The target is an anti-sigma factor antagonist from Actinomycetes.

Target sequence: MGGYELAFTMRERVAGGAITIELVGEIDILAEQQLGPRIEALAGRCRADLVIDLRGVTFLDASGLRLLLRARNRAVRCGGRLRVVRGGPRVTKVFRVVQLEAAFSWLDAPPGTGVPCGPRDGSVPA

Starting minibinder sequence: SSRILERARELLEELGMSPEMEEAFEEFKRRLEAAGEGELSEEELIDAFVDFLIDRFKDELNA

The predicted pose of the binder on its target:
Amino acid sequence: MGGYELAFTMRERVAGGAITIELVGEIDILAEQQLGPRIEALAGRCRADLVIDLRGVTFLDASGLRLLLRARNRAVRCGGRLRVVRGGPRVTKVFRVVQLEAAFSWLDAPPGTGVPCGPRDGSVPA
Amino acid sequence: SSRILERARELLEELGMSPEMEEAFEEFKRRLEAAGEGELSEEELIDAFVDFLIDRFKDELNA
């Protein structure tokens, strides 16, 4: 069977002492199956400091919630932590309605973007 | 088993205790007992709980 195009992507980067995983697109059952093993492996590292960035996510359902909660649980059990960069209102509503918003630690942006303090210095590249 | 209910309680304590979550959790416990599951892995427990929450709050999600 030839190539197929996924409705989602994932990027990893290290910044500010954390591993940031940027998720983009539709986080459904296929995304859970394809991305889950890598995310949980990262979460299972000793004292992992993991950030999941939802700003690019356009759709999230039960599959995405399972993926995130499993990663959170793995990180905590391995002595680390998981934080989540808040996505758009549609995605955030899913967490709120199912009573899982309080289960996560929320950020407005990933840590360690390379933006220095101060107005003049604020123009320094990330 | 009593061990799975203990592990489910530990999960709930980590997730916070609102009245809505507490009521949902008691219903989830009843479903686990009724299903007669002998043992679930940690991942299976999490998956079951998320699926339960989605079903429990589906009307609000679909609004």

All structures and mutation effects here are inferred from computer predictions of the complex, not measured.

## Design 1: Positions 14, 54, 57 and 61

What do Glu14Phe in helix 1 and Ile54Leu, Phe57Ala and Leu61Phe in helix 3 do to the starting binder, our baseline?

Result: The calculation strongly disfavors them. In the baseline, Glu14 forms a salt bridge with target Arg72, while the other three cover target residues including Leu65, Val97 and Val98. The variant cannot be placed reliably, so the cause is unclear.

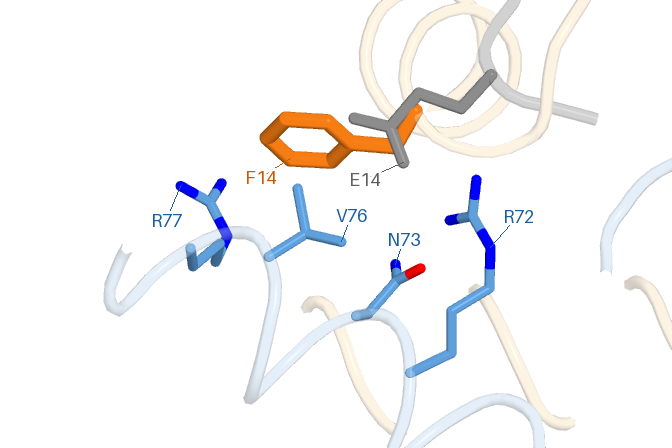
Glu14Phe near target Arg72 and Asn73, with the old side chain gray, the new one orange and target residues blue. These views use one predicted model apiece and draw its polar contacts as dashes; the text counts only contacts that most of the models share.

## Design 2: Charges on helix 3

How does the binder fare with Glu43Arg and Asp47Glu?

Result: The pair is disfavored. Arg43 gains a salt bridge to target Glu40 but brings positive charge beside target Arg70, while Glu47 keeps the aspartate's contacts. Binder Glu42 also loses its hydrogen bond to target Asn73. Arginine may be a poor match for this already arginine-rich surface.

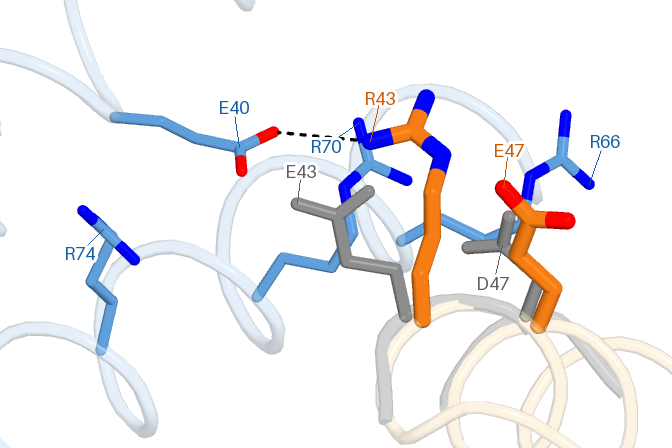
Glu43Arg and Asp47Glu with target Glu40, Arg66, Arg70 and Arg74.

## Design 3: Shorter acids

What if Glu14Asp and Glu43Asp each trim a carbon from an acidic side chain?

Result: The calculation favors this design, which becomes the baseline. Asp43 adds a salt bridge to target Arg74. Asp14 loses the salt bridge to target Arg72 but keeps a backbone hydrogen bond there. The new pairing may outweigh the lost one, though neither mutation is tested alone.

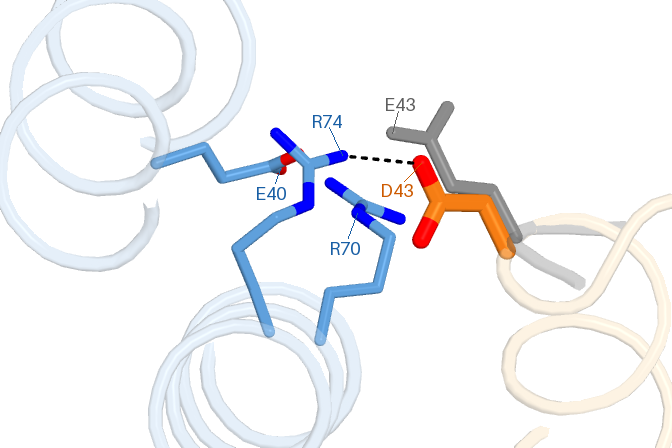
Glu43Asp with target Glu40, Arg70 and Arg74.

## Design 4: The middle of helix 3

What comes of enlarging two neighbors with Val50Ile and Asp51Tyr?

Result: This design is strongly disfavored. Ile50 meets the same target residues as valine, but Tyr51 trades a salt bridge with target Arg66 for contact with target Ala62. That loss is a plausible cause, even though binder Asp47 picks up a bridge to the same arginine.

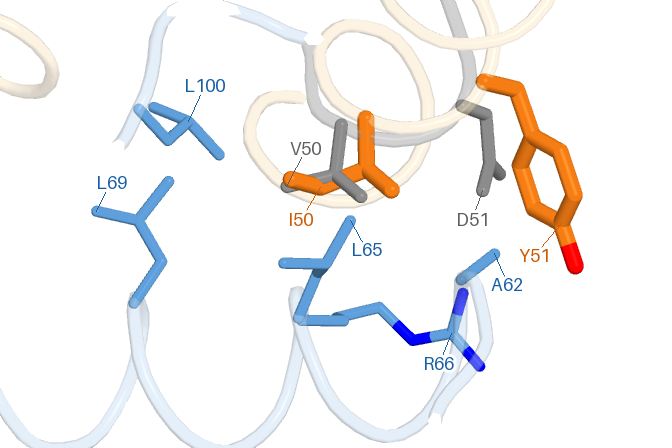
Val50Ile and Asp51Tyr with target Ala62, Leu65 and Arg66.

## Design 5: Branched side chains

Do Ile54Val and Leu61Ile, farther along helix 3, make a difference?

Result: The calculation is essentially indifferent, and the baseline stays. Val54 lets go of target Leu65 and Ile61 of target Val94, while binder Leu15 and Val50 shift their contacts. Both positions seem to tolerate these modest hydrophobic swaps.

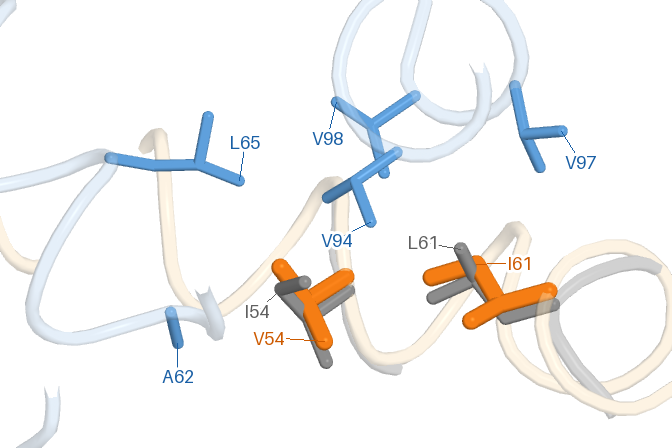
Ile54Val and Leu61Ile with target Ala62, Leu65, Val94, Val97 and Val98.

## Design 6: Three rings and a serine

What happens with Leu15Phe, Asp43His, Val50Ser and Leu61Tyr together?

Result: The set is heavily disfavored. No dependable binding arrangement emerges. In the baseline, Leu15, Val50 and Leu61 all meet hydrophobic target residues, and Asp43 pairs with target Arg74. Added bulk, added polarity and the missing charge could each contribute.

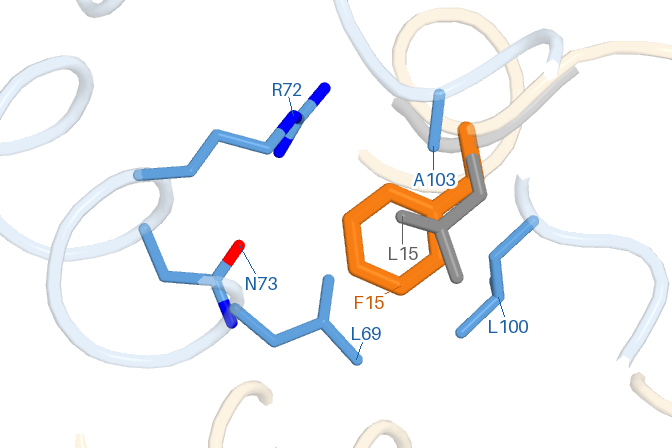
Leu15Phe with target Leu69, Leu100 and Ala103.

## Design 7: The loop and helix 3

How do the loop mutations Met17Ile and Ser18Gly combine with Asp43Gln and Ile54Val?

Result: They are favored, and all four enter the baseline. Ile17 reaches target Ala103, whereas methionine had no consistent partner. Meanwhile Gly18 gives up a hydrogen bond to target Gln99, Gln43 the salt bridge to target Arg74, and Val54 the contact with target Leu65. New loop packing and the removal of a negative charge near target Glu40 may more than compensate.

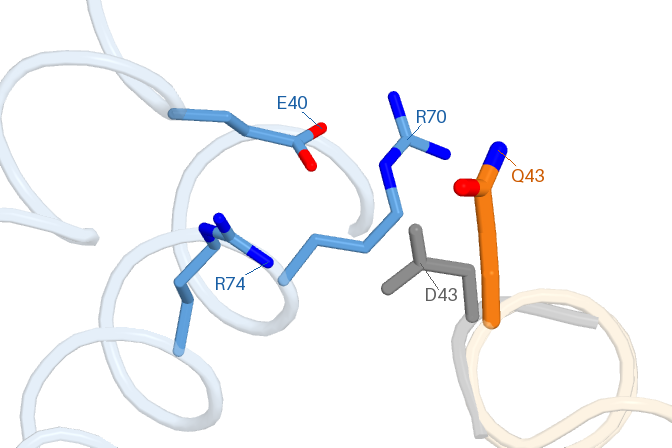
Asp43Gln with target Glu40, Arg70 and Arg74.

## Design 8: Aromatics at 15 and 60

What is the effect of Leu15Trp in helix 1 with Glu60Phe in helix 3?

Result: The calculation disfavors the pair. Trp15 keeps leucine's target partners, Leu69, Arg72 and Ala103, and adds a hydrogen bond to target Asn73. Phe60, like the glutamate, only grazes the target. These contacts do not explain the decline.

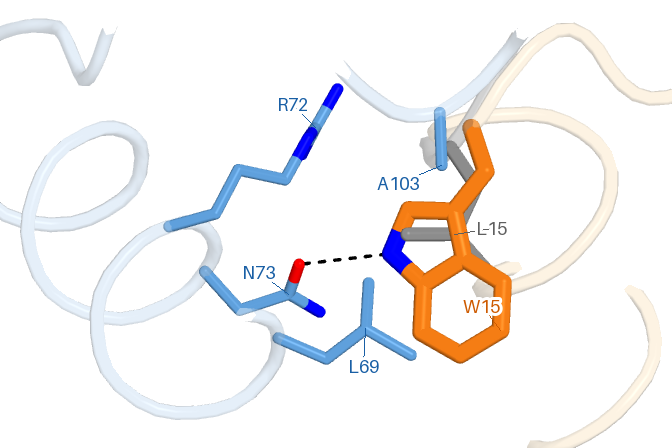
Leu15Trp with target Leu69, Arg72, Asn73 and Ala103.

## Design 9: Polar groups at 21 and 50

How does the binder respond to Met21His and Val50Asn?

Result: The design is disfavored by a wide margin. Its position on the target becomes uncertain. Baseline Met21 rests against target Gln99, and Val50 nestles among target Ala62, Leu65, Arg66 and Leu69. An amide would probably find few hydrogen-bond partners in that largely nonpolar site, although His21 may share the blame.

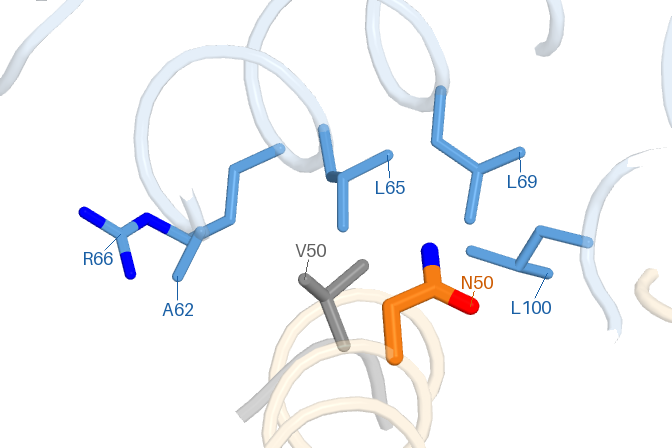
Val50Asn overlaid on the baseline pose, with target Ala62, Leu65, Arg66 and Leu69.

## Design 10: Positions 47 and 57

Where do Asp47Gly and Phe57Met, both in helix 3, take the design?

Result: The change is disfavored. Glycine cannot keep the salt bridge to target Arg70 and hardly reaches target Arg66. Met57 holds on to target Val97 and Val98 but loses Gln99. Either loss could matter, as could glycine's tendency to loosen helices.

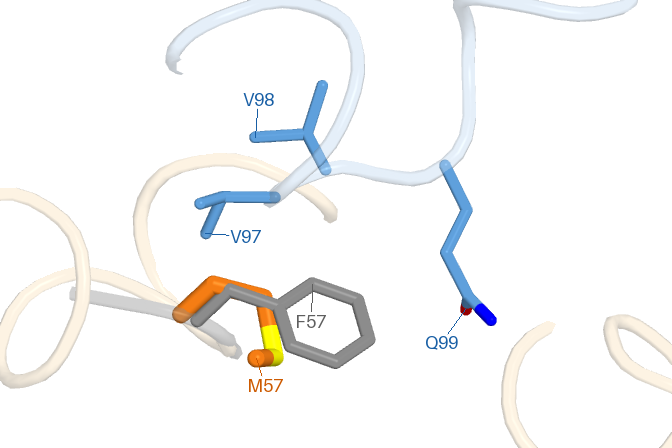
Phe57Met with target Val97, Val98 and Gln99.

## Design 11: Two tryptophans

What if Leu15Trp is paired with Asp51Trp?

Result: The calculation sharply disfavors this combination. It yields no trustworthy complex to inspect, but tryptophan cannot replace Asp51's salt bridge to target Arg66. Design 8 also carries Leu15Trp and falls less far, which suggests a cost at position 51.

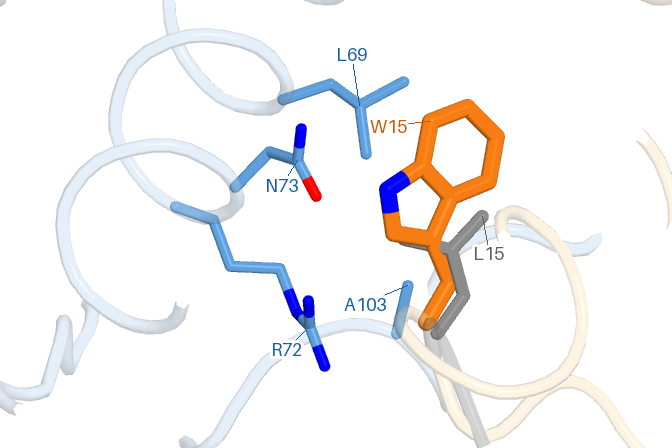
Leu15Trp beside target Leu69, Arg72, Asn73 and Ala103.

## Design 12: Position 51 and the C-terminus

What follows from Asp51Leu and Ala63Tyr?

Result: Together they are strongly disfavored. Leu51 loses the salt bridge and merely brushes target Ala62 and Arg66. At the binder's tip, Tyr63 loses the backbone hydrogen bond to target Lys93 and finds no lasting replacement. Removing the acid at 51 again coincides with a large drop.

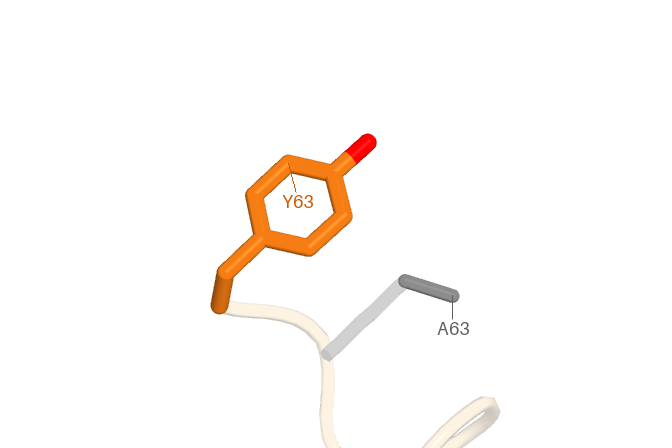
Ala63Tyr, with the old binder overlaid on the new pose and no target residue close enough to draw.

## Design 13: Redistributing bulk

How does Val50Ile fare alongside Val54Ala, one helical turn away?

Result: The calculation disfavors the exchange. Ile50 reaches no target residue beyond those valine meets, while Ala54 nearly loses touch with target Ala62. Alanine may be too short where valine and isoleucine both serve, though crowding at 50 is also possible.

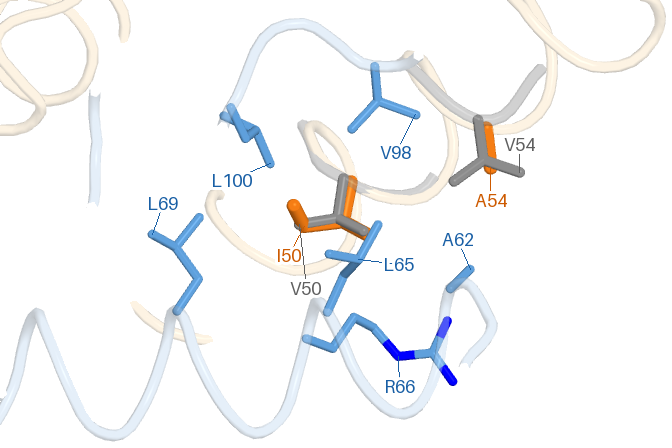
Val50Ile and Val54Ala with target Ala62, Leu65, Arg66 and Leu69.

## Design 14: Positions 42 and 47

What happens when Glu42Ser and Asp47Phe replace two acids in helix 3?

Result: This design is heavily disfavored. Ser42 loses a salt bridge to target Arg77 and a hydrogen bond to target Asn73. Phe47 still lies against target Arg66 and Arg70 but offers no countercharge. Packing alone apparently does not make up for these polar interactions.

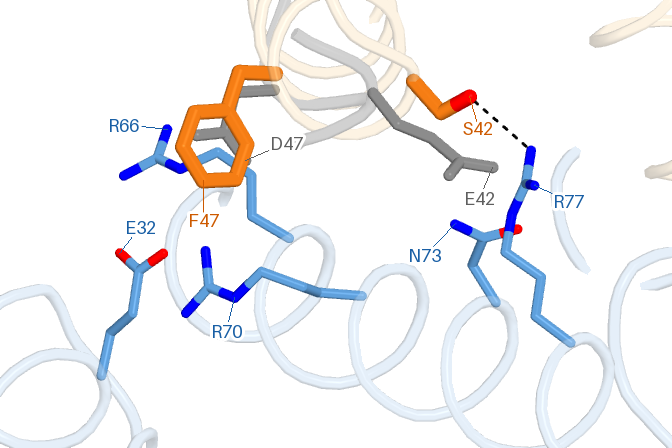
Glu42Ser and Asp47Phe with target Arg66, Arg70, Asn73 and Arg77.

## Design 15: Positions 46 and 61

What do Ile46Gln and Leu61Ile do along helix 3?

Result: The pair is favored by the calculation and joins the baseline. Gln46 keeps contact with target Leu69, leaves Arg70 and hydrogen-bonds to Asn73, plausibly suiting a boundary between nonpolar and polar surface. Ile61 retains only Val97 of its target partners. Elsewhere, binder Leu15 gains contact with target Leu100, and binder Glu20 hydrogen-bonds to target Gln99, so the benefit may be spread out.

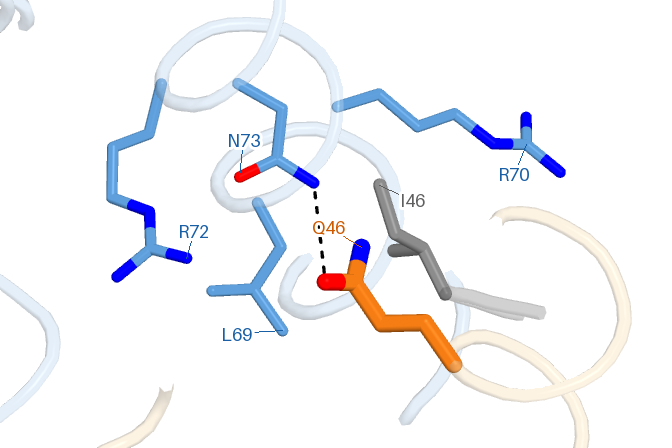
Ile46Gln with target Leu69, Arg70, Arg72 and Asn73.

## Design 16: Basic residues and a proline

How do Asp14Lys, Leu15Arg, Val50Lys and Glu60Pro play out?

Result: They are strongly disfavored. The prediction settles on no convincing arrangement, but chemistry suggests reasons. Lys14 reverses the charge that pairs with target Arg72, Arg15 and Lys50 put charges at hydrophobic contacts, and Pro60 may distort helix 3.

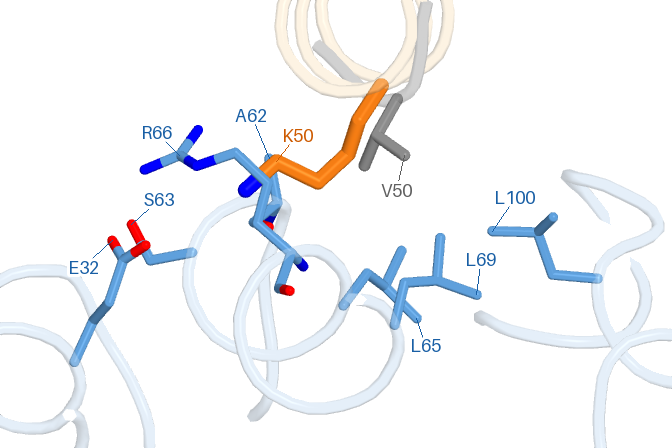
Val50Lys overlaid on the baseline pose, with target Ala62, Leu65, Arg66 and Leu69.

## Design 17: Positions 14 and 43

What if Asp14Glu and Gln43Asp restore two earlier residues?

Result: The calculation disfavors their return. Glu14 only skims target Arg72, where aspartate forms a salt bridge in this baseline. Asp43 gains bridges to target Arg70 and Arg77, so the contacts explain the outcome only in part.

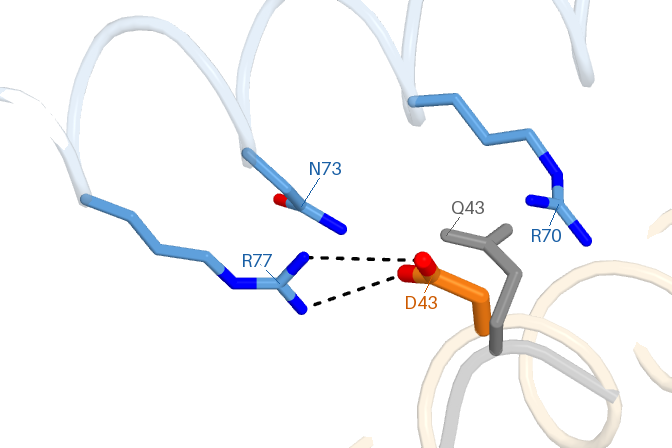
Gln43Asp with target Arg70, Asn73 and Arg77.

## What this target wants

Design 15 is the best overall, and the calculation strongly favors it over the start. It carries Glu14Asp, Met17Ile, Ser18Gly, Glu43Gln, Ile46Gln, Ile54Val and Leu61Ile, and its interface is predicted with confidence.

Final sequence: SSRILERARELLEDLGIGPEMEEAFEEFKRRLEAAGEGELSEQELQDAFVDFLVDRFKDEINA

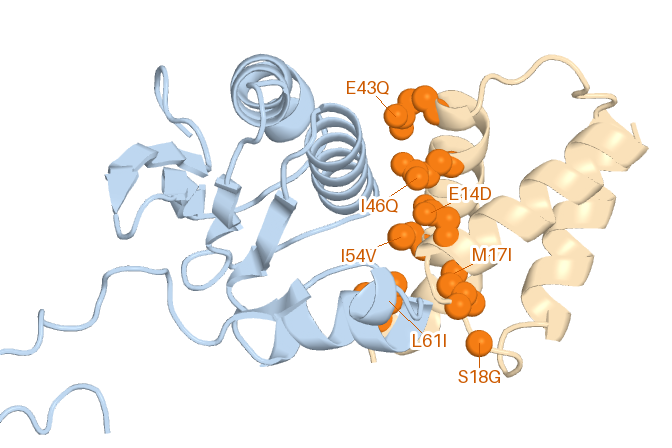
The final complex, with the target pale blue, the binder pale orange and side chains that differ from the start as orange spheres.

The predictions favor a hydrophobic center of moderately sized side chains. Binder Leu15 meets target Leu69, Leu100 and Ala103. Binder Val50 and Val54 cover the area around target Ala62, while binder Leu53, Phe57 and Ile61 cover target Val97 and Val98.

Around that center, they favor acids facing the target's arginines: Asp14 with Arg72, Asp47 with Arg70, and especially Asp51 with Arg66. Neutral glutamines serve at binder positions 43 and 46, and the loop carrying Ile17, Glu20 and Met21 gathers around target Gln99.

Because mutations always come in groups here, advice on single positions is inferred. The predictions argue against large aromatics at 15, polar or larger residues at 50, alanine at 54, smaller side chains at 57, a positive charge at 43, and removing the acid at 47 or 51.